# Stepwise redesign of a minibinder against a bacterial glyoxalase-superfamily protein

## Target surface and starting design

The binder covered a mixed surface of the target: strands with exposed nonpolar side chains, charged residues around them, and a proline- and glycine-containing loop beside an aromatic patch. The target was a glyoxalase/bleomycin resistance protein/dioxygenase superfamily protein from Bacteria.

Target sequence: MSHPVALRGLIQVAIVVEDIDKALDHWCELFAIERPQVRAMGLPNDDETYRGQPAHYGMRLAVIEVPGQQVVIELTEPDHHPSTFREFLDKHGEGVHHLGFAVEGRDAVVRDLAQHGHALRVEAFYPGGSWTVVDLEDVLGVNLNIKPA

The starting binder was a 93-residue minibinder.

Starting binder sequence: GKKVNVKDVVKTLKRLKKMAKKAKKEGKPLPEKEISNEVKDLLEDIQEDKTLTKDDLKEINKALSDLFNAVLENVEEPDEDLRELIIVHRYGG

Co-folded model of the target and the binder:
Amino acid sequence: MSHPVALRGLIQVAIVVEDIDKALDHWCELFAIERPQVRAMGLPNDDETYRGQPAHYGMRLAVIEVPGQQVVIELTEPDHHPSTFREFLDKHGEGVHHLGFAVEGRDAVVRDLAQHGHALRVEAFYPGGSWTVVDLEDVLGVNLNIKPA
Amino acid sequence: GKKVNVKDVVKTLKRLKKMAKKAKKEGKPLPEKEISNEVKDLLEDIQEDKTLTKDDLKEINKALSDLFNAVLENVEEPDEDLRELIIVHRYGG
Repeated sequence: MSHPVALRGLIQVAIVVEDIDKALDHWCELFAIERPQVRAMGLPNDDETYRGQPAHYGMRLAVIEVPGQQVVIELTEPDHHPSTFREFLDKHGEGVHHLGFAVEGRDAVVRDLAQHGHALRVEAFYPGGSWTVVDLEDVLGVNLNIKPA
Repeated sequence: GKKVNVKDVVKTLKRLKKMAKKAKKEGKPLPEKEISNEVKDLLEDIQEDKTLTKDDLKEINKALSDLFNAVLENVEEPDEDLRELIIVHRYGG
């Protein structure tokens, strides 16, 4: 790998769930934390791809901050339309869908992974951010979300 | 909807970054509400313009990242509105 992902760049653990409200009841009770805001997000534009095809799905998500750490826990409940999250739920049930890493030279990292046979599972650009998931589930047990630092 | 001028957006984000750097240099409080309100307005305009390219969004997102890094060098615990914008920027998806 000409552009390796540094492990210290870990910023996110993303968990896909069937019912985010019930998941948050458990997280908030177990960890005694303030309930995070649940956001409804759709990807209505044509800029997201999922396994090379336009993606048209909605989701609800919440971010649980970890005090004193740059790493967050993200909970995502997808709708029933085809998506990377629905694929994961159908195959494995609830679990860690991806780990997010902040990297220098995101495009070069993604290209290098693709050249080594690890294709993009998701690519999206949105106001204020981006989401690029590399398909590594069968290699690492989780996918990687590669974010610019 | 109206078409967003990418250069004007980037210029605004750079001005906000300079404001954050100046506040840190002078030991003054960061005007967090002004920053969060201006960023919110820009992001709403960007969301409405369906003609923006990937390269346009990358340019805007880089300027936004530079702003938020400058904010976090100034303020350890940003207020709720500004923190929310940073979380979506860093962790969204």

Helix 2 of the binder placed L43, I46 and Q47 against target P127. In helix 3, K54 formed a salt bridge with target E123, K58 paired with target D107, and L57 lay on target F125 and Y126. In helix 4, R83 and E84 formed salt bridges with target E65 and R39, while Y91 reached target I11 and V72. The binder's C-terminal G92 and G93 contributed backbone hydrogen bonds.

Every structure and every outcome below was computed; no affinity was measured. At each step, the substitutions were made in the best design so far, called the baseline.

## 1. Q47→K

The modeled complex suggested that Q47→K, versus the baseline, tightened binding to the target. The substituted design became the new baseline.

Position 47 was in helix 2 of the binder, where Q47 had rested against target P127. K47 made only marginal contact with that proline. The change replaced a neutral polar side chain with a longer, positively charged one, but no new partner for the charge appeared. The contacts therefore did not explain the predicted gain.

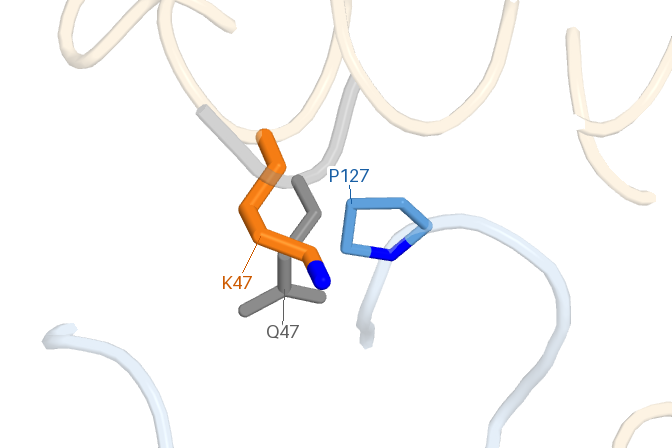
Close-up of Q47→K near target P127, with the old side chain in gray, the new one in orange and the target residue in blue. The close-ups each come from a single predicted structure, whose polar contacts are dashed; the text goes by what most predictions agree on, which may be fewer bonds.

## 2. D41→E/G92→I/G93→A

With D41→E/G92→I/G93→A introduced together, the predicted verdict for binding was improvement. All three substitutions were carried forward.

D41, in helix 2, had no steady target contact, and neither did E41. The C-terminal loop changed more. G92 had offered only a backbone hydrogen bond to target K147; I92 added a side chain that lay against target M41 and L61, with backbone hydrogen bonds to Y126 and K147. G93 had made only slight contacts, whereas A93 touched target W131 and its backbone bonded to Q12, H98, W131 and N145. Elsewhere, K58 was no longer close to the like-charged R106 of the target, and N61 lost its hydrogen bond to the backbone of G128. Added nonpolar surface in the loop probably helped, but the three substitutions were not separated.

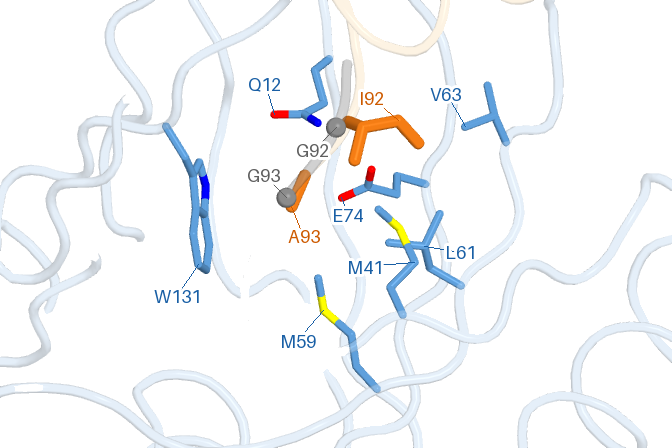
Close-up of G92→I and G93→A with target residues Q12, M41, M59, L61, V63, E74 and W131.

## 3. I46→L/E84→K

Expected effect on affinity of I46→L/E84→K: detrimental. The baseline was left unchanged.

I46, in helix 2, had packed against target P127; L46 held no steady contact. E84, in helix 4, had formed a salt bridge with target R39, and K84 formed none. The binder's whole pose also shifted. Lysine and arginine are both positively charged, so the loss of attraction at R39 was a plausible contributor. The accompanying change at position 46 prevented a firm assignment.

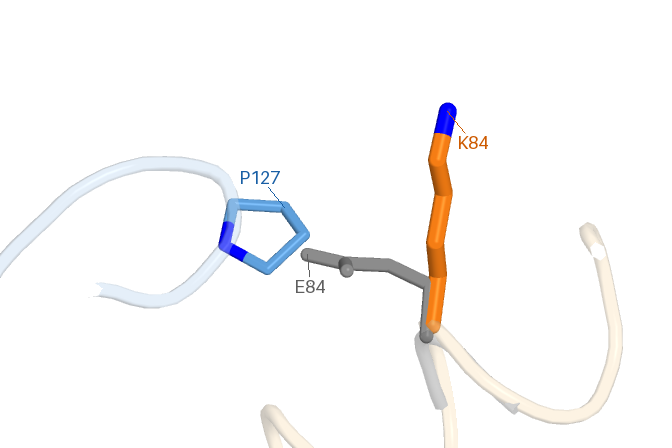
Close-up of E84→K with target P127, the old binder laid onto the new pose.

## 4. L43→I/Y91→A

With L43→I/Y91→A, the binder's engagement with the target was predicted to be impaired. Neither substitution was kept.

L43, in helix 2, had touched target P127 and G128; I43 touched only G128. Y91, near the end of helix 4, had lain against target I11, Q70 and V72, and its side chain had bonded to the backbone of Q70. A91 kept only the backbone hydrogen bond to Q12. New contacts from K47 to P127 and from I87 to E65 did not offset the predicted loss, and A93 gave up its backbone bond to H98. Removing the large aromatic side chain probably mattered, though the change at L43 could also have contributed.

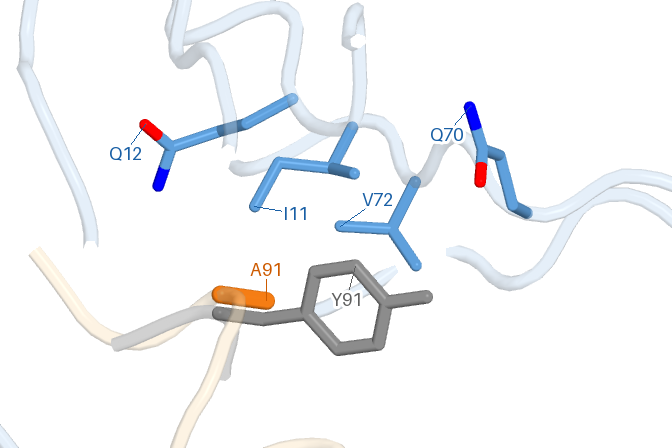
Close-up of Y91→A with target residues I11, Q12, Q70 and V72.

## 5. M19→E

With M19→E, the modeled association of the binder with the target seemed to hold. The baseline stayed in place.

M19 was in helix 1 of the binder and had no steady contact with the target. E19 had none either. The swap exchanged a nonpolar side chain for a negatively charged one, but away from the interface, which probably explains why little changed.

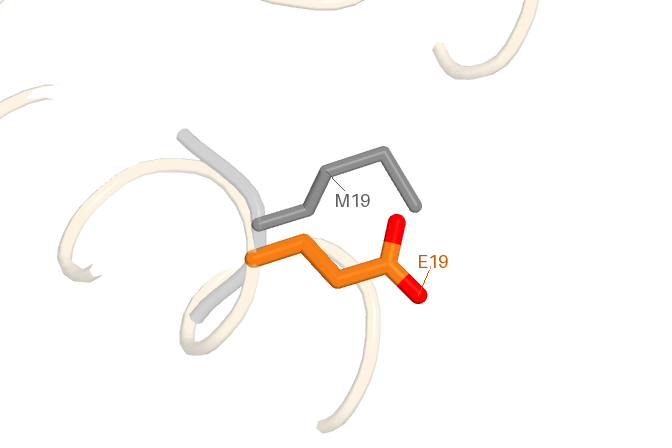
Close-up of M19→E, with no target residue close enough to be drawn.

## 6. I46→A/I92→L

The modeled complex suggested that I46→A/I92→L, versus the baseline, tightened binding to the target. Both substitutions entered the new baseline.

At position 46 in helix 2, the much smaller alanine still touched target P127. Around it, K47 and L57 of the binder also came into contact with that proline. In the C-terminal loop, L92 kept the contacts of I92 with target M41 and L61 and added one with R39, while retaining the backbone hydrogen bond to K147 but not the one to Y126. A93 lost its backbone bond to W131. The smaller side chain at position 46 may have let its neighbors approach P127, but this step could not divide the credit between the two substitutions.

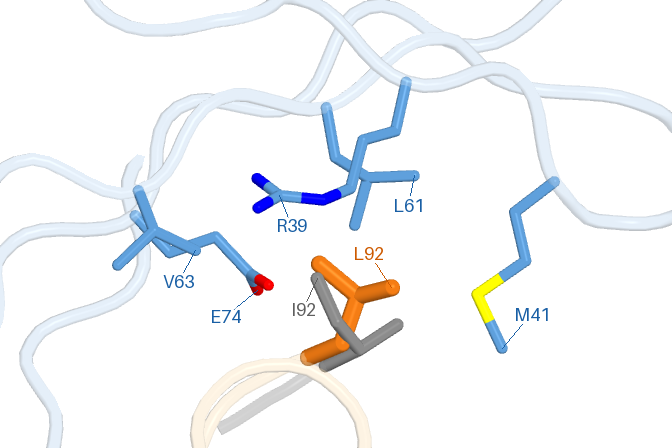
Close-up of I92→L with target residues R39, M41, L61, V63 and E74.

## 7. A46→L/E84→D/A93→G

With A46→L/E84→D/A93→G introduced, the predicted verdict for binding was impairment. The baseline kept A46, E84 and A93.

L46 still rested on target P127, and D84 still formed the salt bridge with target R39. The clearest loss was in the loop: A93 had touched target M41 and W131, and G93 touched neither. The backbone hydrogen bonds from position 93 to Q12, E74 and N145 survived, with H98 added, and I87 gained a contact with E65. The missing methyl group of A93 may have cost some nonpolar contact, but the bulkier L46 remained another possible cause.

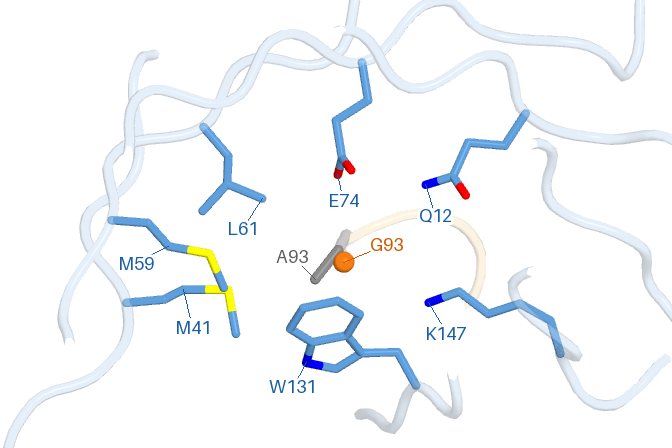
Close-up of A93→G with target residues Q12, M41, M59, L61, E74, W131 and K147.

## 8. E84→D

Expected effect on affinity of E84→D: none. The baseline retained E84.

This helix 4 position faced target R39. Glutamate had formed a salt bridge there, and the shorter aspartate formed it as well. N61 also gained a contact with target G128. The conserved negative charge probably accounted for the similar prediction. The result also made E84→D an unlikely sole cause of the impairment in step 7.

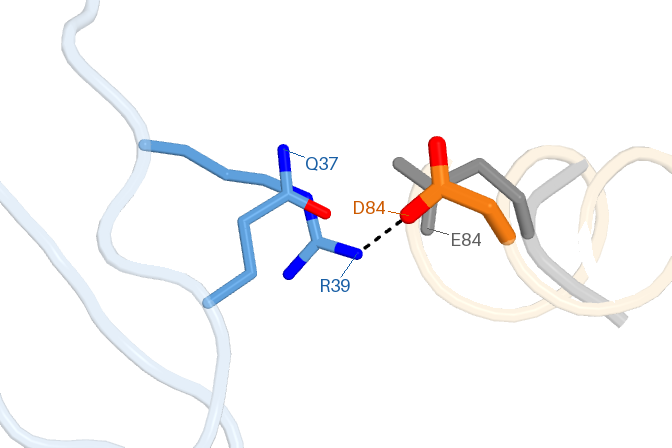
Close-up of E84→D with target residues Q37 and R39.

## 9. K58→V

With K58→V, the binder's engagement with the target was predicted to be preserved. The baseline was not replaced.

K58, in helix 3, had touched target D107 and F125 and formed a salt bridge with D107. V58 lost the charge pairing but kept its contact with F125, while N61 gained one with G128. The nonpolar match between valine and the aromatic ring may have compensated for the lost salt bridge.

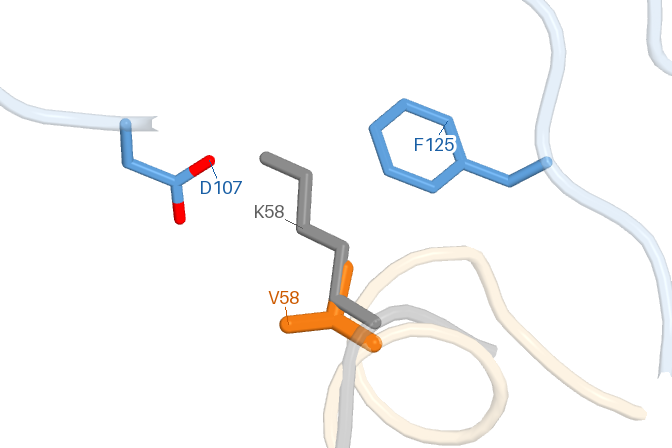
Close-up of K58→V with target residues D107 and F125.

## 10. K58→F/I87→L

With K58→F/I87→L, the modeled association of the binder with the target seemed to deteriorate. K58 and I87 therefore stayed in the baseline.

F58 lost both the salt bridge with target D107 and the contact with target F125, retaining only nonpolar contact with D107. At position 87 in helix 4, leucine rested on target V63 just as isoleucine had. N61 again gained a contact with G128. Placing an aromatic side chain beside an acidic residue without keeping the F125 contact was a plausible weakness, since V58 had kept that contact. The paired change at position 87 left the cause open.

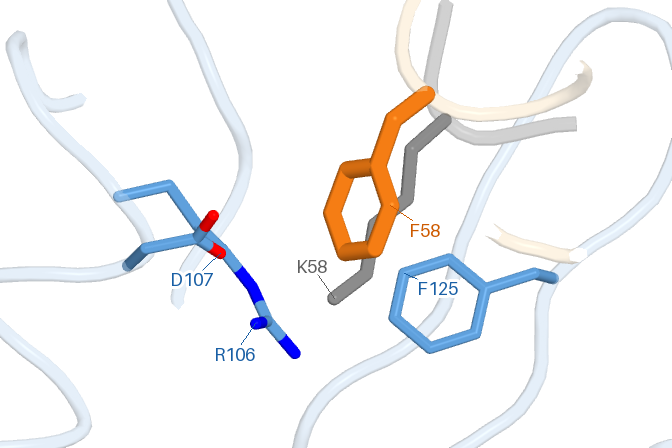
Close-up of K58→F with target residues R106, D107 and F125.

## 11. Y91→F

The modeled complex suggested that Y91→F, versus the baseline, did not change binding to the target. Y91 remained in the baseline.

Phenylalanine lacks tyrosine's hydroxyl group. F91 lost the side-chain hydrogen bond to the backbone of target Q70 and the packing against I11 and Q70, but it still rested on V72 and kept the backbone bond to Q12. N61 gained a contact with G128. The retained aromatic ring probably preserved much of what this position supplied.

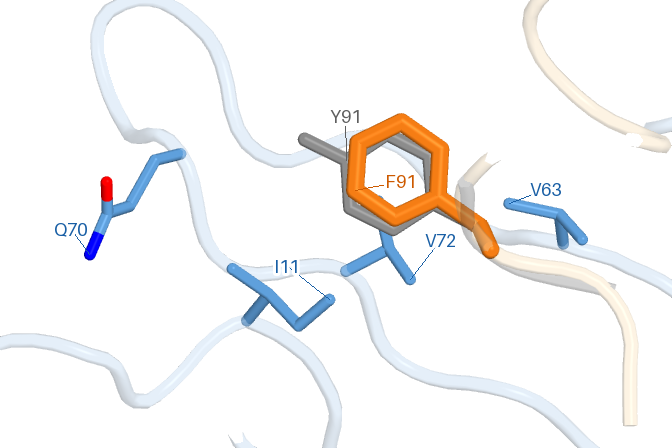
Close-up of Y91→F with target residues I11, V63, Q70 and V72.

## 12. L85→S

With L85→S introduced, the predicted verdict for binding was no change. The baseline kept L85.

Position 85 was in helix 4, yet neither leucine nor the small, polar serine held a steady target contact. The only recorded gain was from N61 to target G128. The lack of direct contact probably explains the similar prediction.

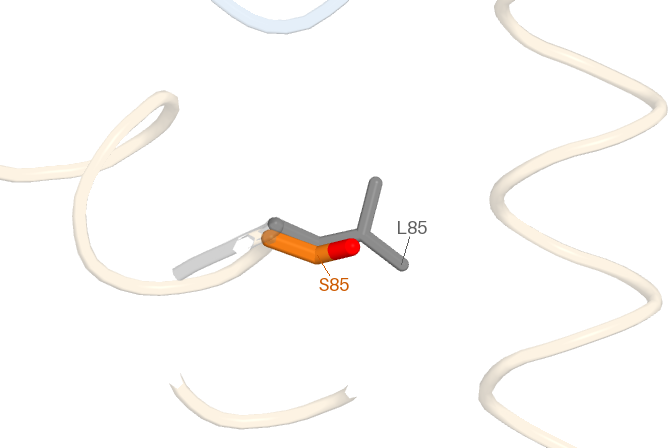
Close-up of L85→S, with no target residue close enough to be drawn.

## 13. R90→I

Expected effect on affinity of R90→I: strongly detrimental. The baseline retained R90.

R90 lay near the end of helix 4, where it had made only slight contact with target I11, Q70 and K147. With I90, the model no longer placed the binder on the target with confidence. Isoleucine removed a positive charge and much of the side chain's length, but such faint original contacts did not explain so large a predicted loss.

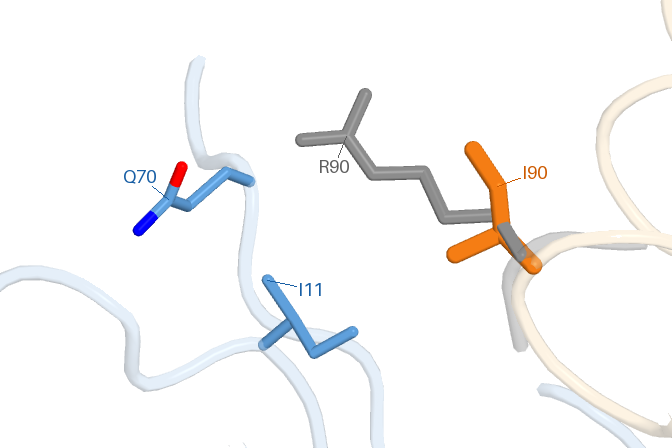
Close-up of R90→I with target residues I11 and Q70, the variant laid onto the earlier design's pose.

## 14. A46→S

With A46→S, the binder's engagement with the target was predicted to be preserved. A46 stayed in the baseline.

Both A46 and S46 touched target P127 from helix 2, and N61 gained a contact with G128. Serine is only slightly larger than alanine, so this position probably tolerated the added polarity because the side chain remained small.

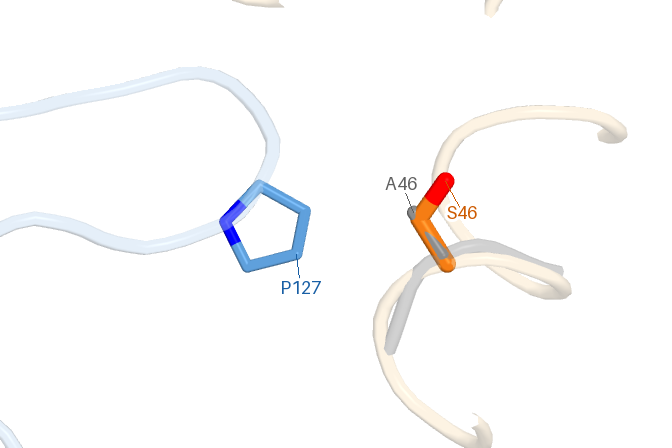
Close-up of A46→S with target P127.

## 15. R90→H

With R90→H, the modeled association of the binder with the target seemed to deteriorate sharply. R90 was again retained.

The slight contacts of R90 with target I11, Q70 and K147 gave way to a model without a dependable placement of the binder. Histidine is polar but shorter than arginine and less reliably charged. Together with R90→I, this result suggested a need for arginine's long, positively charged side chain, although the contacts did not show why.

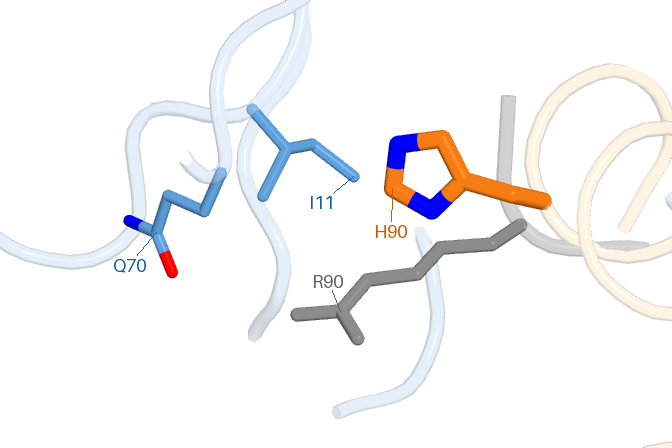
Close-up of R90→H with target residues I11 and Q70, the variant laid onto the earlier design's pose.

## 16. L92→I

The modeled complex suggested that L92→I, versus the baseline, tightened binding to the target. I92 was carried forward.

L92 had touched target R39, M41 and L61. I92 kept M41 and L61 but lost R39, and the backbone hydrogen bond to K147 persisted. The two side chains are equal in size and similarly nonpolar, so the contacts did not explain the gain.

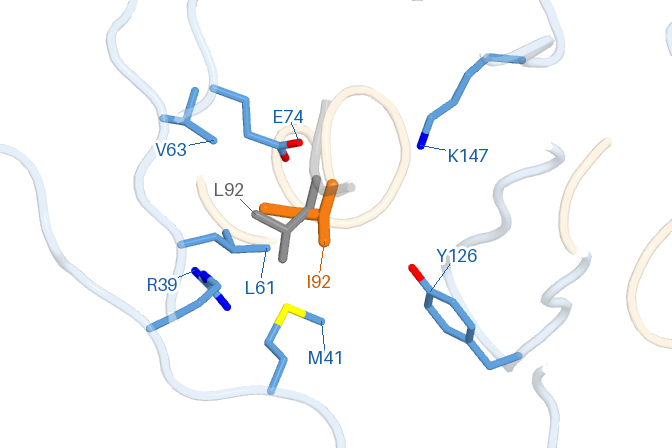
Close-up of L92→I with target residues R39, M41, L61, V63, E74, Y126 and K147.

## The overall best design

The design from step 16 was the overall best and was predicted to be far better than the start. It differed by D41→E, I46→A, Q47→K, G92→I and G93→A.

Final binder sequence: GKKVNVKDVVKTLKRLKKMAKKAKKEGKPLPEKEISNEVKELLEDAKEDKTLTKDDLKEINKALSDLFNAVLENVEEPDEDLRELIIVHRYIA

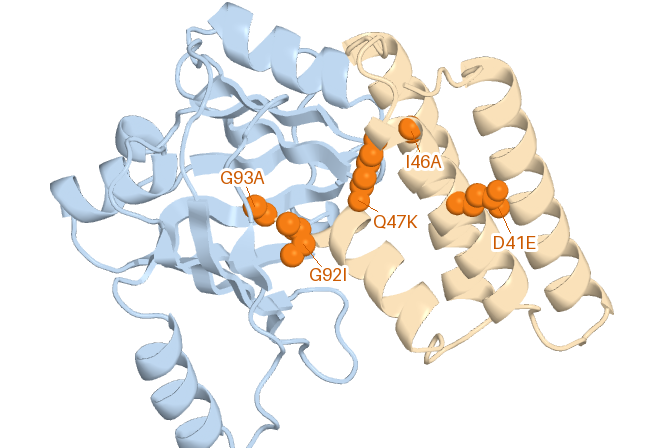
The whole final complex, with the target in pale blue, the binder in pale orange and the side chains that differ from the start as orange spheres.

## What this target wants from a binder

The predictions favored a helix 2 that met target P127 with a small side chain at position 46. Alanine and serine performed alike, while leucine appeared only in losing combinations and was never tested alone. Because L92→I later improved the design, I46→A was the likelier source of the gain in step 6. K47 was favored over Q47.

In helix 3, L57 covered target F125 and Y126, and K54 paired with E123. Position 58 accepted lysine or valine; phenylalanine was best avoided, with some doubt because I87 changed too. In helix 4, a negative charge at position 84 suited target R39, whether from glutamate or aspartate, while lysine was a poor prospect. Position 91 favored an aromatic side chain, with alanine disfavored only in combination. R90 was the most sensitive position tested and was best left as arginine.

At the C-terminus, the predictions favored isoleucine at 92, against target M41 and L61. They leaned toward alanine over glycine at 93, near W131, though only from combined substitutions. Positions 19 and 85, which did not touch the target, had little predicted influence in the changes tried.